# Designing a minibinder for a Micrococcaceae DUF6998 protein

The target is a DUF6998 domain-containing protein from Micrococcaceae.

Target sequence: MTTDQAARLAMLTNHELLEMPYALLVELKRRCIIRTADLVGGVGEHLAWRMYGGVLASNGNKAYDLTDPGDRLIQVKARVASRGEGSLKIGLRSTDGFDACLVLLLDPQTLRPLMAREVSQEGVLGMKARKRSLFISDFRAAGIDVLDRASYAWEAVGRDG

Starting binder: SVEEEDEADLLAILALFEEKMTKFVISNDLYFDLKMLEEDPEERDEEEMAKTRAELASLARQMIGNVNQMQRHKEAIERRHQ

Predicted starting complex, target first:
Amino acid sequence: MTTDQAARLAMLTNHELLEMPYALLVELKRRCIIRTADLVGGVGEHLAWRMYGGVLASNGNKAYDLTDPGDRLIQVKARVASRGEGSLKIGLRSTDGFDACLVLLLDPQTLRPLMAREVSQEGVLGMKARKRSLFISDFRAAGIDVLDRASYAWEAVGRDG
Amino acid sequence: SVEEEDEADLLAILALFEEKMTKFVISNDLYFDLKMLEEDPEERDEEEMAKTRAELASLARQMIGNVNQMQRHKEAIERRHQ
């Protein structure tokens, strides 16, 4: 946070501070690292874009977040490691609108990837057939381990900064 | 020494700010996970969403307090070095 940004926060009314405490989020949004106030989801989508290339879907697309250069539709789900992996839910609104799902677990202090798994739509359907709700723990050994790629993408964000 | 105490004090304030920033990231993640399911009557949790939104606001107030504390400490150090 710059001194100028801190001074601007000090000028806000109490209601403004209570309703919009996201000065850092505003700057990350200005830098096009996130597109909404959803910090973790936004960083997850940005990392996926660096990992796979291609084009991010428009905001509001419920089925996928990214079209890679090979025209695969990628759904991205990111959570932070705030509690046990069996308690970190992966919400899936639909399972028929993507070709693969990238699941990321991020460090809450650095947003560095701790786990990254690419799971095919078929793999996700198989998991959903056994369980109504899916959690980070369900993805720990699922699909393809892409942690090295996600970690490299994370480091690339730091170099651009 | 005075220099060691000044450094220790600043590091302590910074640690408090960093702890609150970490909690903010955690609460932001939880809020948007809850919000994604708000249209599903079986999955939505309006009480937890309201609680989490309030926690985000509280953390913002606390982080502003830590910034103010760091600024006061910096000013005190500068007065000694004038």
């Amino acid at each position: 946070m710059t001194t100028d940004q801190a001074a601007r926060l000090a000028m806000l009314t109490n209601h403004e501070l209570l309703e919009m405490p996201y000065a850092l989020l505003v700057e990350l949004k200005r830098r096009c690292i996130i597109r909404t106030a959803d910090l973790v989801g936004g960083v997850g989508e940005h990392l996926a874009w660096r990992m796979y290339g291609g084009v991010l879907a428009s905001n509001g697309n419920k089925a996928y977040d990214l079209t890679d250069p090979g025209d695969r539709l990628i759904q991205v789900k990111a959570r932070v490691a705030s509690r046990g992996e069996g308690s970190l839910k992966i919400g899936l609104r639909s399972t028929d609108g993507f070709d693969a799902c990238l699941v990321l677990l991020l460090d809450p202090q650095t947003l560095r990837p701790l786990m990254a798994r690419e799971v095919s739509q078929e793999g996700v359907l198989g998991m959903k057939a056994r369980k109504r709700s899916l959690f980070i723990s369900d993805f720990r050994a699922a699909g393809i381990d892409v942690l090295d790629r996600a970690s490299y993408a994370w480091e690339a964000v730091g170099r651009d900064g | 020494s005075v220099e060691e105490e000044d450094e220790a004090d600043l590091l302590a304030i910074l640690a408090l700010f960093e702890e609150k920033m970490t909690k903010f990231v955690i609460s932001n993640d939880l809020y948007f996970d809850l919000k994604m399911l708000e249209e599903d009557p079986e999955e939505r949790d309006e009480e937890e969403m309201a609680k989490t939104r309030a926690e985000l606001a509280s953390l913002a107030r606390q982080m502003i307090g830590n910034v103010n504390q760091m600024q006061r400490h910096k000013e005190a150090i500068e007065r000694r070095h004038q």

Every structure and outcome here comes from computational prediction, and none is a laboratory measurement.

## V25T and A60L

With V25T and A60L, the binder is predicted to bind more weakly than the starting design. Its V25, in helix 1, rests against the target's L39 and P108, while A60, in helix 2, touches target P21. Threonine brings a hydroxyl into a nonpolar contact, and leucine may crowd the proline. The variant has no reliable pose to distinguish these possibilities, and the start remains the working design.

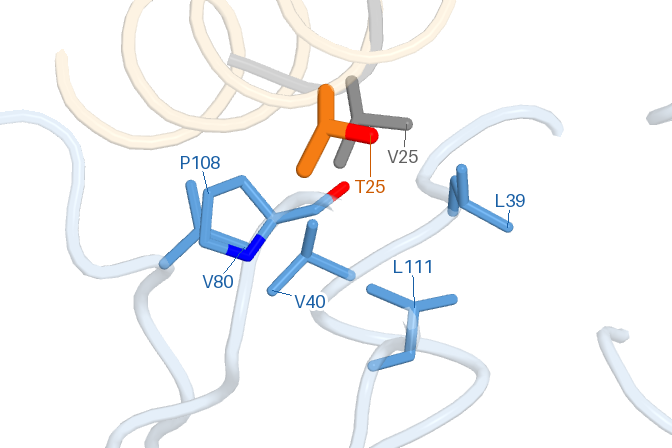
V25T overlaid on the earlier pose near target L39, V40 and P108, with the old side chain gray, the new one orange and target residues blue. These views use one predicted model apiece and draw its polar contacts as dashes; a bond that most other predictions lack is treated as absent in the text.

## M36Q

M36Q leaves the modelled interface about as good as before. The methionine, on helix 1, lies against target G91, whereas glutamine hydrogen-bonds to target K77. A polar contact apparently compensates for the lost packing, and M36 stays.

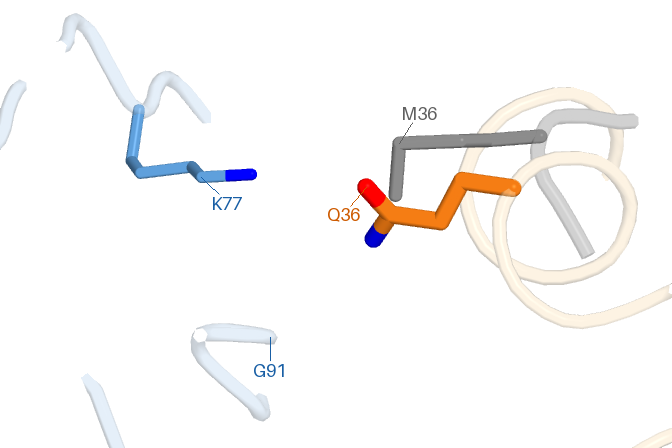
M36Q with target K77 and G91.

## F32L and E42Y

Together, F32L and E42Y are predicted to destabilize the complex greatly. Binder F32 covers the target loop at A37 and D38, while E42, in the binder's own loop, has no steady partner. Losing the broad aromatic face is the likelier problem, but the pose becomes uncertain and the tyrosine cannot be excluded. Both changes are dropped.

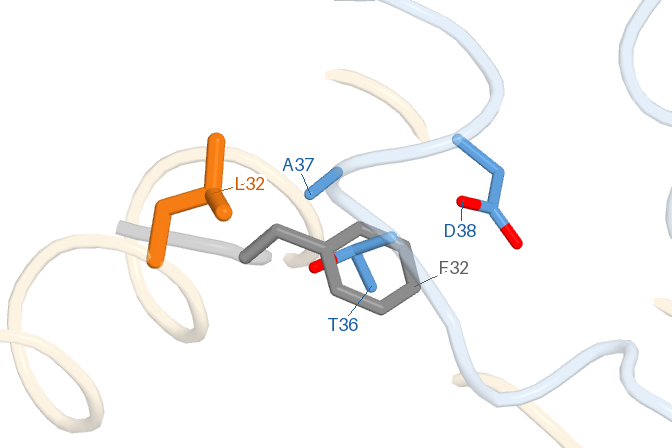
F32L with target T36, A37 and D38.

## A57G and A60P

The modelled interface deteriorates sharply with A57G and A60P, and neither is kept. Both lie in binder helix 2, where A60 touches target P21 and A57 makes no lasting contact. Glycine loosens a helix and proline interrupts its backbone hydrogen bonding, so a disturbed fold could explain why no dependable pose emerges.

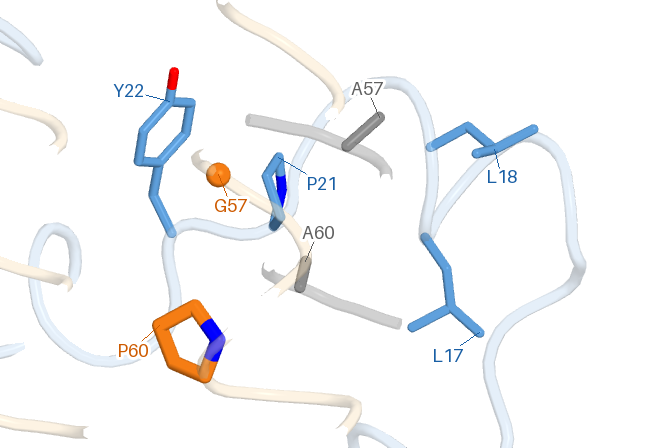
A57G and A60P overlaid on the earlier pose near target L17, L18, P21 and Y22.

## N28W, F32L and R61W

A variant combining N28W, F32L and R61W is predicted to bind far more weakly. Binder N28 hydrogen-bonds to the backbone of target A37 and L39, something its small amide suits and an indole cannot easily copy. The neighboring F32 ring also goes, while R61, in helix 2, has no steady contact to lose. The variant's placement is unresolved, and all three changes are discarded.

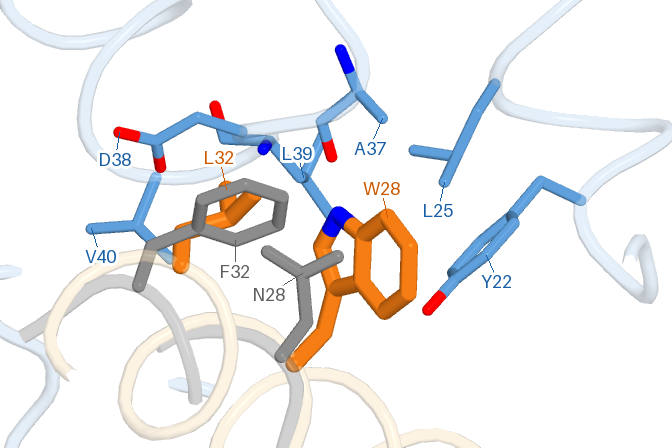
N28W and F32L overlaid on the earlier pose near target L25, A37, D38 and L39.

## D33L

On its own, D33L is predicted to destabilize the complex severely. The binder's aspartate lies against target R79 and forms a salt bridge with it. Leucine offers that arginine no polar partner, which plausibly explains the loss of a well-defined pose. The working design keeps D33.

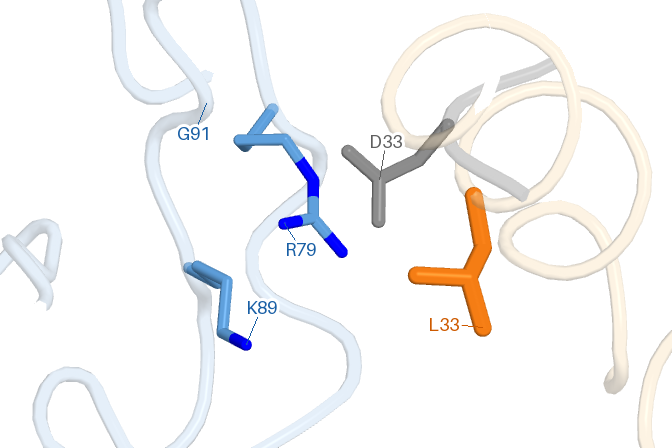
D33L with target R79, K89 and G91.

## I26R, F32L and E43W

Combining I26R, F32L and E43W makes the modelled interface deteriorate badly, so the variant is set aside. Binder I26 sits against target S82 and P108, and binder E43 forms salt bridges with target K89 and R132. The changes put a charge into a packing site, remove an acid facing basic residues and again take away the F32 ring. Any of these could leave the binder without a settled position.

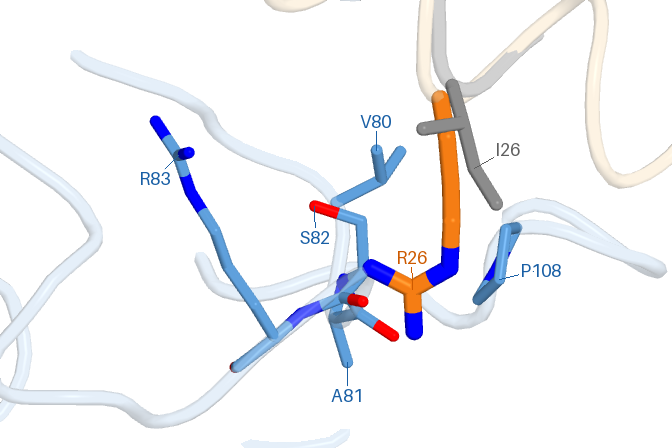
I26R overlaid on the earlier pose near target S82, R83 and P108.

## E5Q, D33Y and N66L

With E5Q, D33Y and N66L, the binder is predicted to bind more tightly, and this becomes the working design. Binder positions 5 and 66 make no steady contact before or after. Y33 gives up the salt bridge but lies against both target R79 and K89. A polar aromatic ring can accommodate long cationic side chains, which may be why tyrosine is accepted where leucine is not.

Elsewhere, binder L14 gains packing with target L9, binder M36 gains a backbone hydrogen bond with target R93, and binder E43 loses its bridge to target K89. The gain cannot be assigned to D33Y alone.

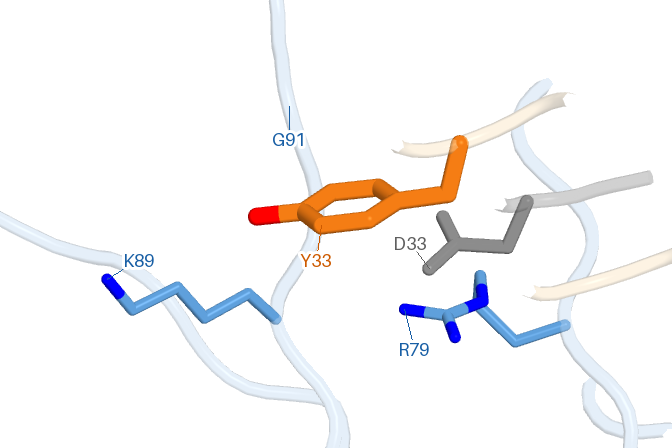
D33Y with target R79, K89 and G91.

## N28A and D29E

The pair N28A and D29E is predicted to bind much more weakly and is not retained. Alanine cannot make binder N28's side-chain hydrogen bonds to the target backbone. Binder D29 nestles against target V40, R79 and V80, pairing with the arginine and hydrogen-bonding to the V80 backbone. Glutamate keeps that charge at greater length, so N28A looks the harsher change, though there is no trustworthy pose to check.

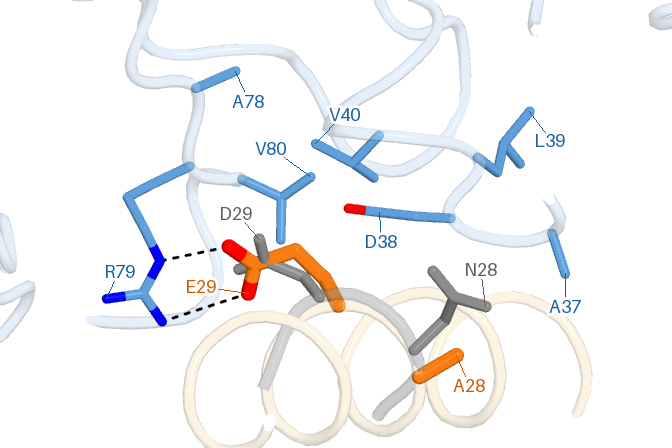
N28A and D29E with target A37, L39, V40, R79 and V80.

## L11F and L56I

L11F and L56I are predicted to stabilize the complex, and both join the working design. Binder L11, in helix 1, only grazes target A6, and phenylalanine makes no steady contact. In helix 2, I56 brushes target Y22, where leucine had no regular partner. These marginal contacts do not explain the gain.

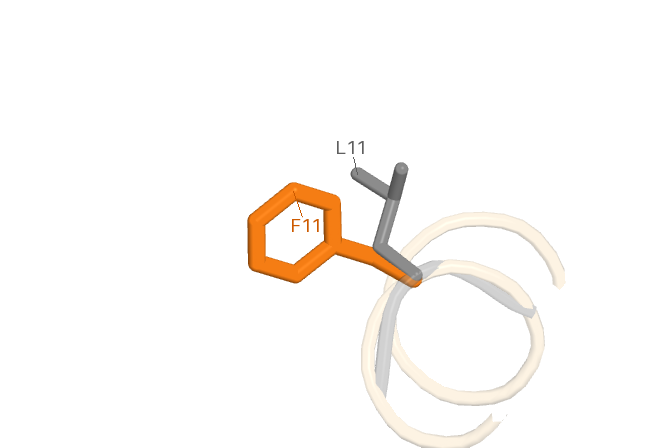
L11F, with the old binder overlaid on the new pose and no target residue close enough to draw.

## L14E and Y33W

Adding L14E and Y33W causes the modelled interface to deteriorate steeply. Binder L14 now rests on target M1, a hydrophobic contact ill suited to glutamate. Tryptophan keeps an aromatic ring for target R79 and K89, but is bulkier and lacks the hydroxyl. With no clear pose, the causes cannot be separated, and the working design stands.

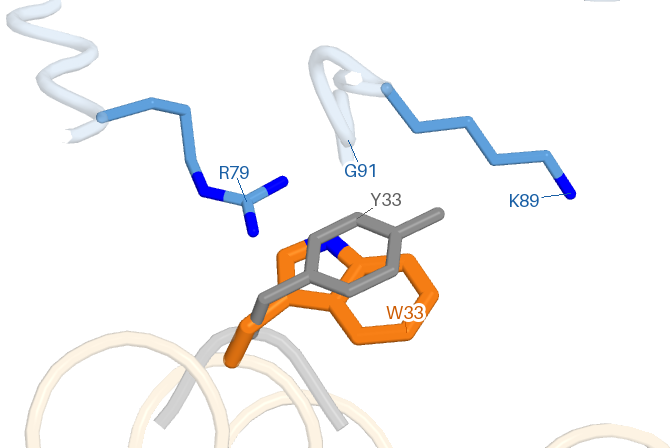
Y33W with target R79, K89 and G91.

## L14G and F32I

A large predicted destabilization of the complex follows L14G and F32I. Glycine removes the binder side chain touching target M1 and may weaken helix 1. Isoleucine, branched near the backbone, is unlikely to cover target A37 and D38 as the ring does. The variant cannot be placed reliably, and neither change is kept.

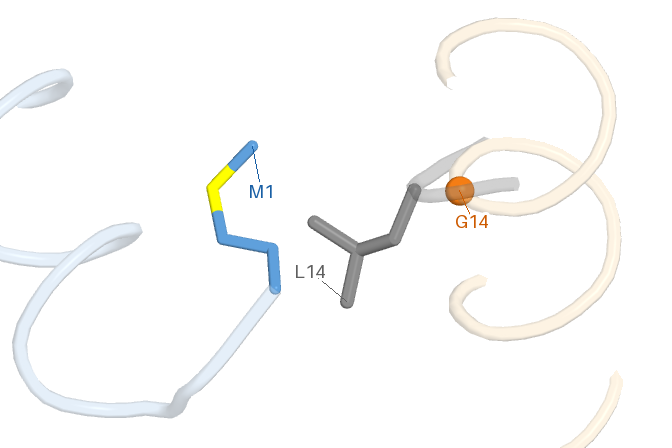
L14G overlaid on the earlier pose near target M1.

## F32I and Y33Q

When F32I is paired with Y33Q, the binder is predicted to bind far more weakly. Both adjacent rings go, one from target A37 and D38 and the other from target R79 and K89. Glutamine has neither tyrosine's flat face nor aspartate's charge, so it may serve that basic patch poorly, although F32I could account for the result itself. No convincing pose remains, and both rings stay.

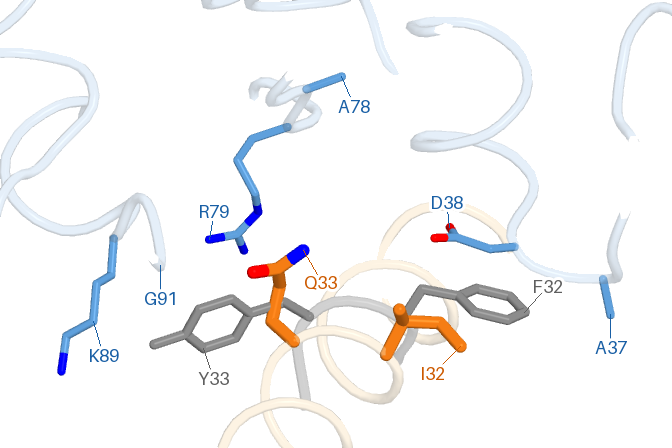
F32I and Y33Q with target A37, D38, R79 and K89.

## K20Y

The modelled interface improves greatly with K20Y, which enters the working design. The lysine, on binder helix 1, has no steady contact. Tyrosine lies against target L17 and P21 and hydrogen-bonds to the L17 backbone, apparently suiting a nonpolar helical surface with an accessible backbone group.

The pose also shifts. Binder L10, I13 and F24 gain packing with target A6, A10 and L25, respectively. Binder D29 loses its hydrogen bond to target V80, and binder M36 and I64 lose packing with target R93 and L18. Some of the benefit may therefore come from reseating the helix.

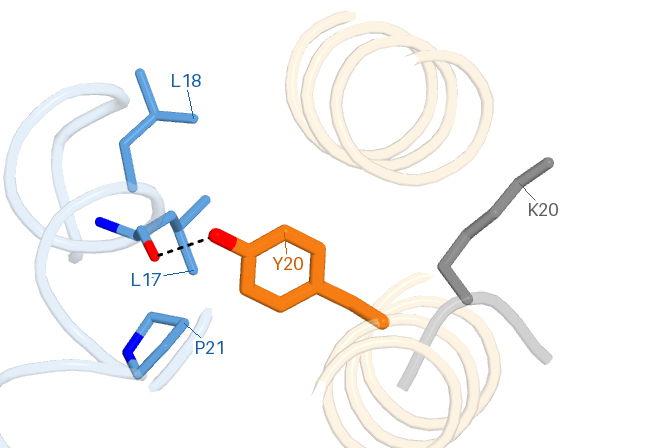
K20Y with target L17, L18 and P21.

## Y20I, N28W and M70Y

Taken together, Y20I, N28W and M70Y are predicted to destabilize the complex. Binder I20 scarcely reaches target L17, losing the hydrogen bond and the P21 contact. Binder W28 packs against target L25 and retains a hydrogen bond to the A37 backbone, but loses the L39 contacts.

In helix 2, Y70 keeps methionine's contact with target L17 and adds packing and a backbone hydrogen bond with target L9. Binder K51 also ceases to crowd the like-charged target R83. The losses at 20 and 28 seem to outweigh these gains, and the variant is dropped.

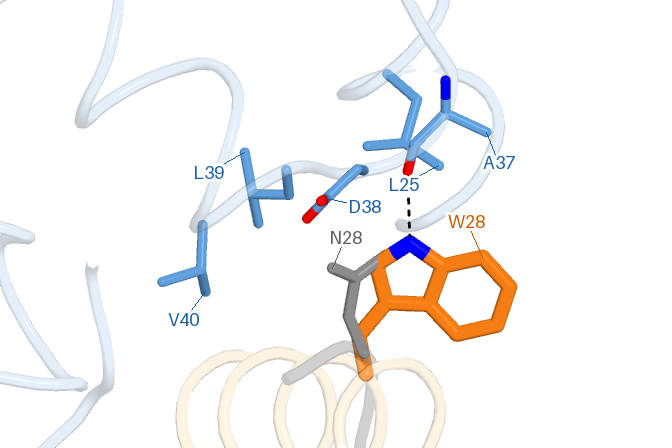
N28W with target L25, A37, D38, L39 and V40.

## D29E and D40N

With D29E and D40N, predicted binding is essentially unchanged. Binder E29 preserves the packing and the salt bridge to target R79, and restores the hydrogen bond to the target V80 backbone. In the binder loop, N40 touches target R93 as aspartate does. Binder M21 gains packing with target P21 and binder E43 a hydrogen bond to the target L92 backbone, while binder N28 loses packing with target L39.

Glutamate's acceptance here points toward N28A as the earlier pair's problem, although the background now differs. Neither change is carried forward.

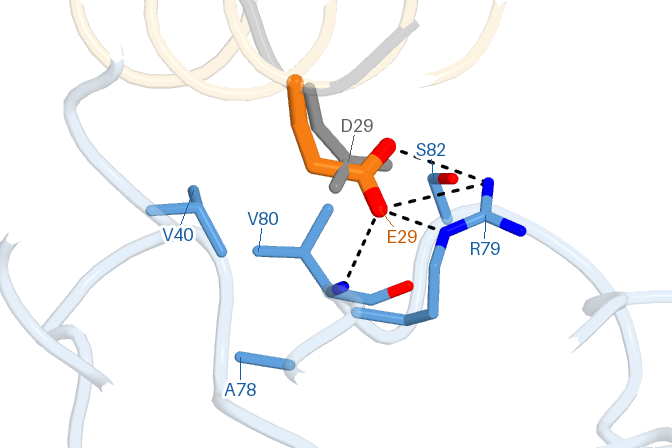
D29E with target V40, R79, V80 and S82.

## What the predictions favor

The best design carries E5Q, L11F, K20Y, D33Y, L56I and N66L. It has a confidently modelled interface and is predicted to bind far more tightly than the start.

Final binder: SVEEQDEADLFAILALFEEYMTKFVISNDLYFYLKMLEEDPEERDEEEMAKTRAEIASLARQMIGLVNQMQRHKEAIERRHQ

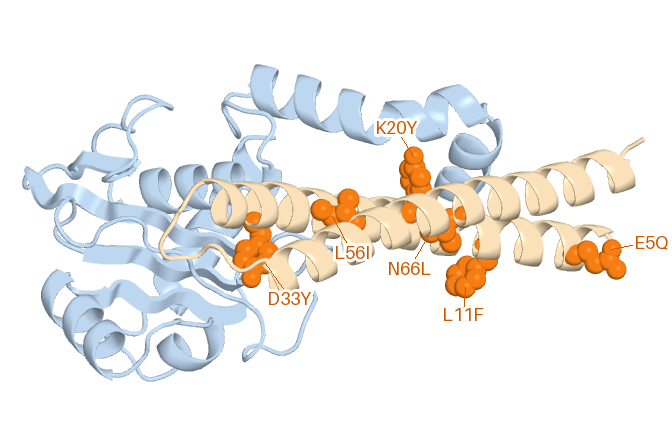
The final complex, with the target pale blue, the binder pale orange and side chains that differ from the start as orange spheres.

The predictions favor a long binder helix with a largely nonpolar face. Tyrosine at 20, packing and hydrogen-bonding at target L17, is the best-supported gain. Binder L10, I13, F17, M21 and F24 line the target's helical stretch from A6 to L25, while binder V25 and I26 meet target P108.

Further along the binder, the favored side chains are a small amide at 28 for the target's A37 and L39 backbone, either acid at 29 for target R79, and phenylalanine at 32. At 33, tyrosine or aspartate suits the target's basic surface. Binder acids at 43, 48 and 55 pair with target K89, K128 and R83, and position 36 accepts methionine or glutamine.

The clearest thing to avoid is leucine at binder position 33. Replacing F32, N28 or L14, or putting glycine and proline into helix 2, also accompanies weaker predicted binding, though always in combination with other changes.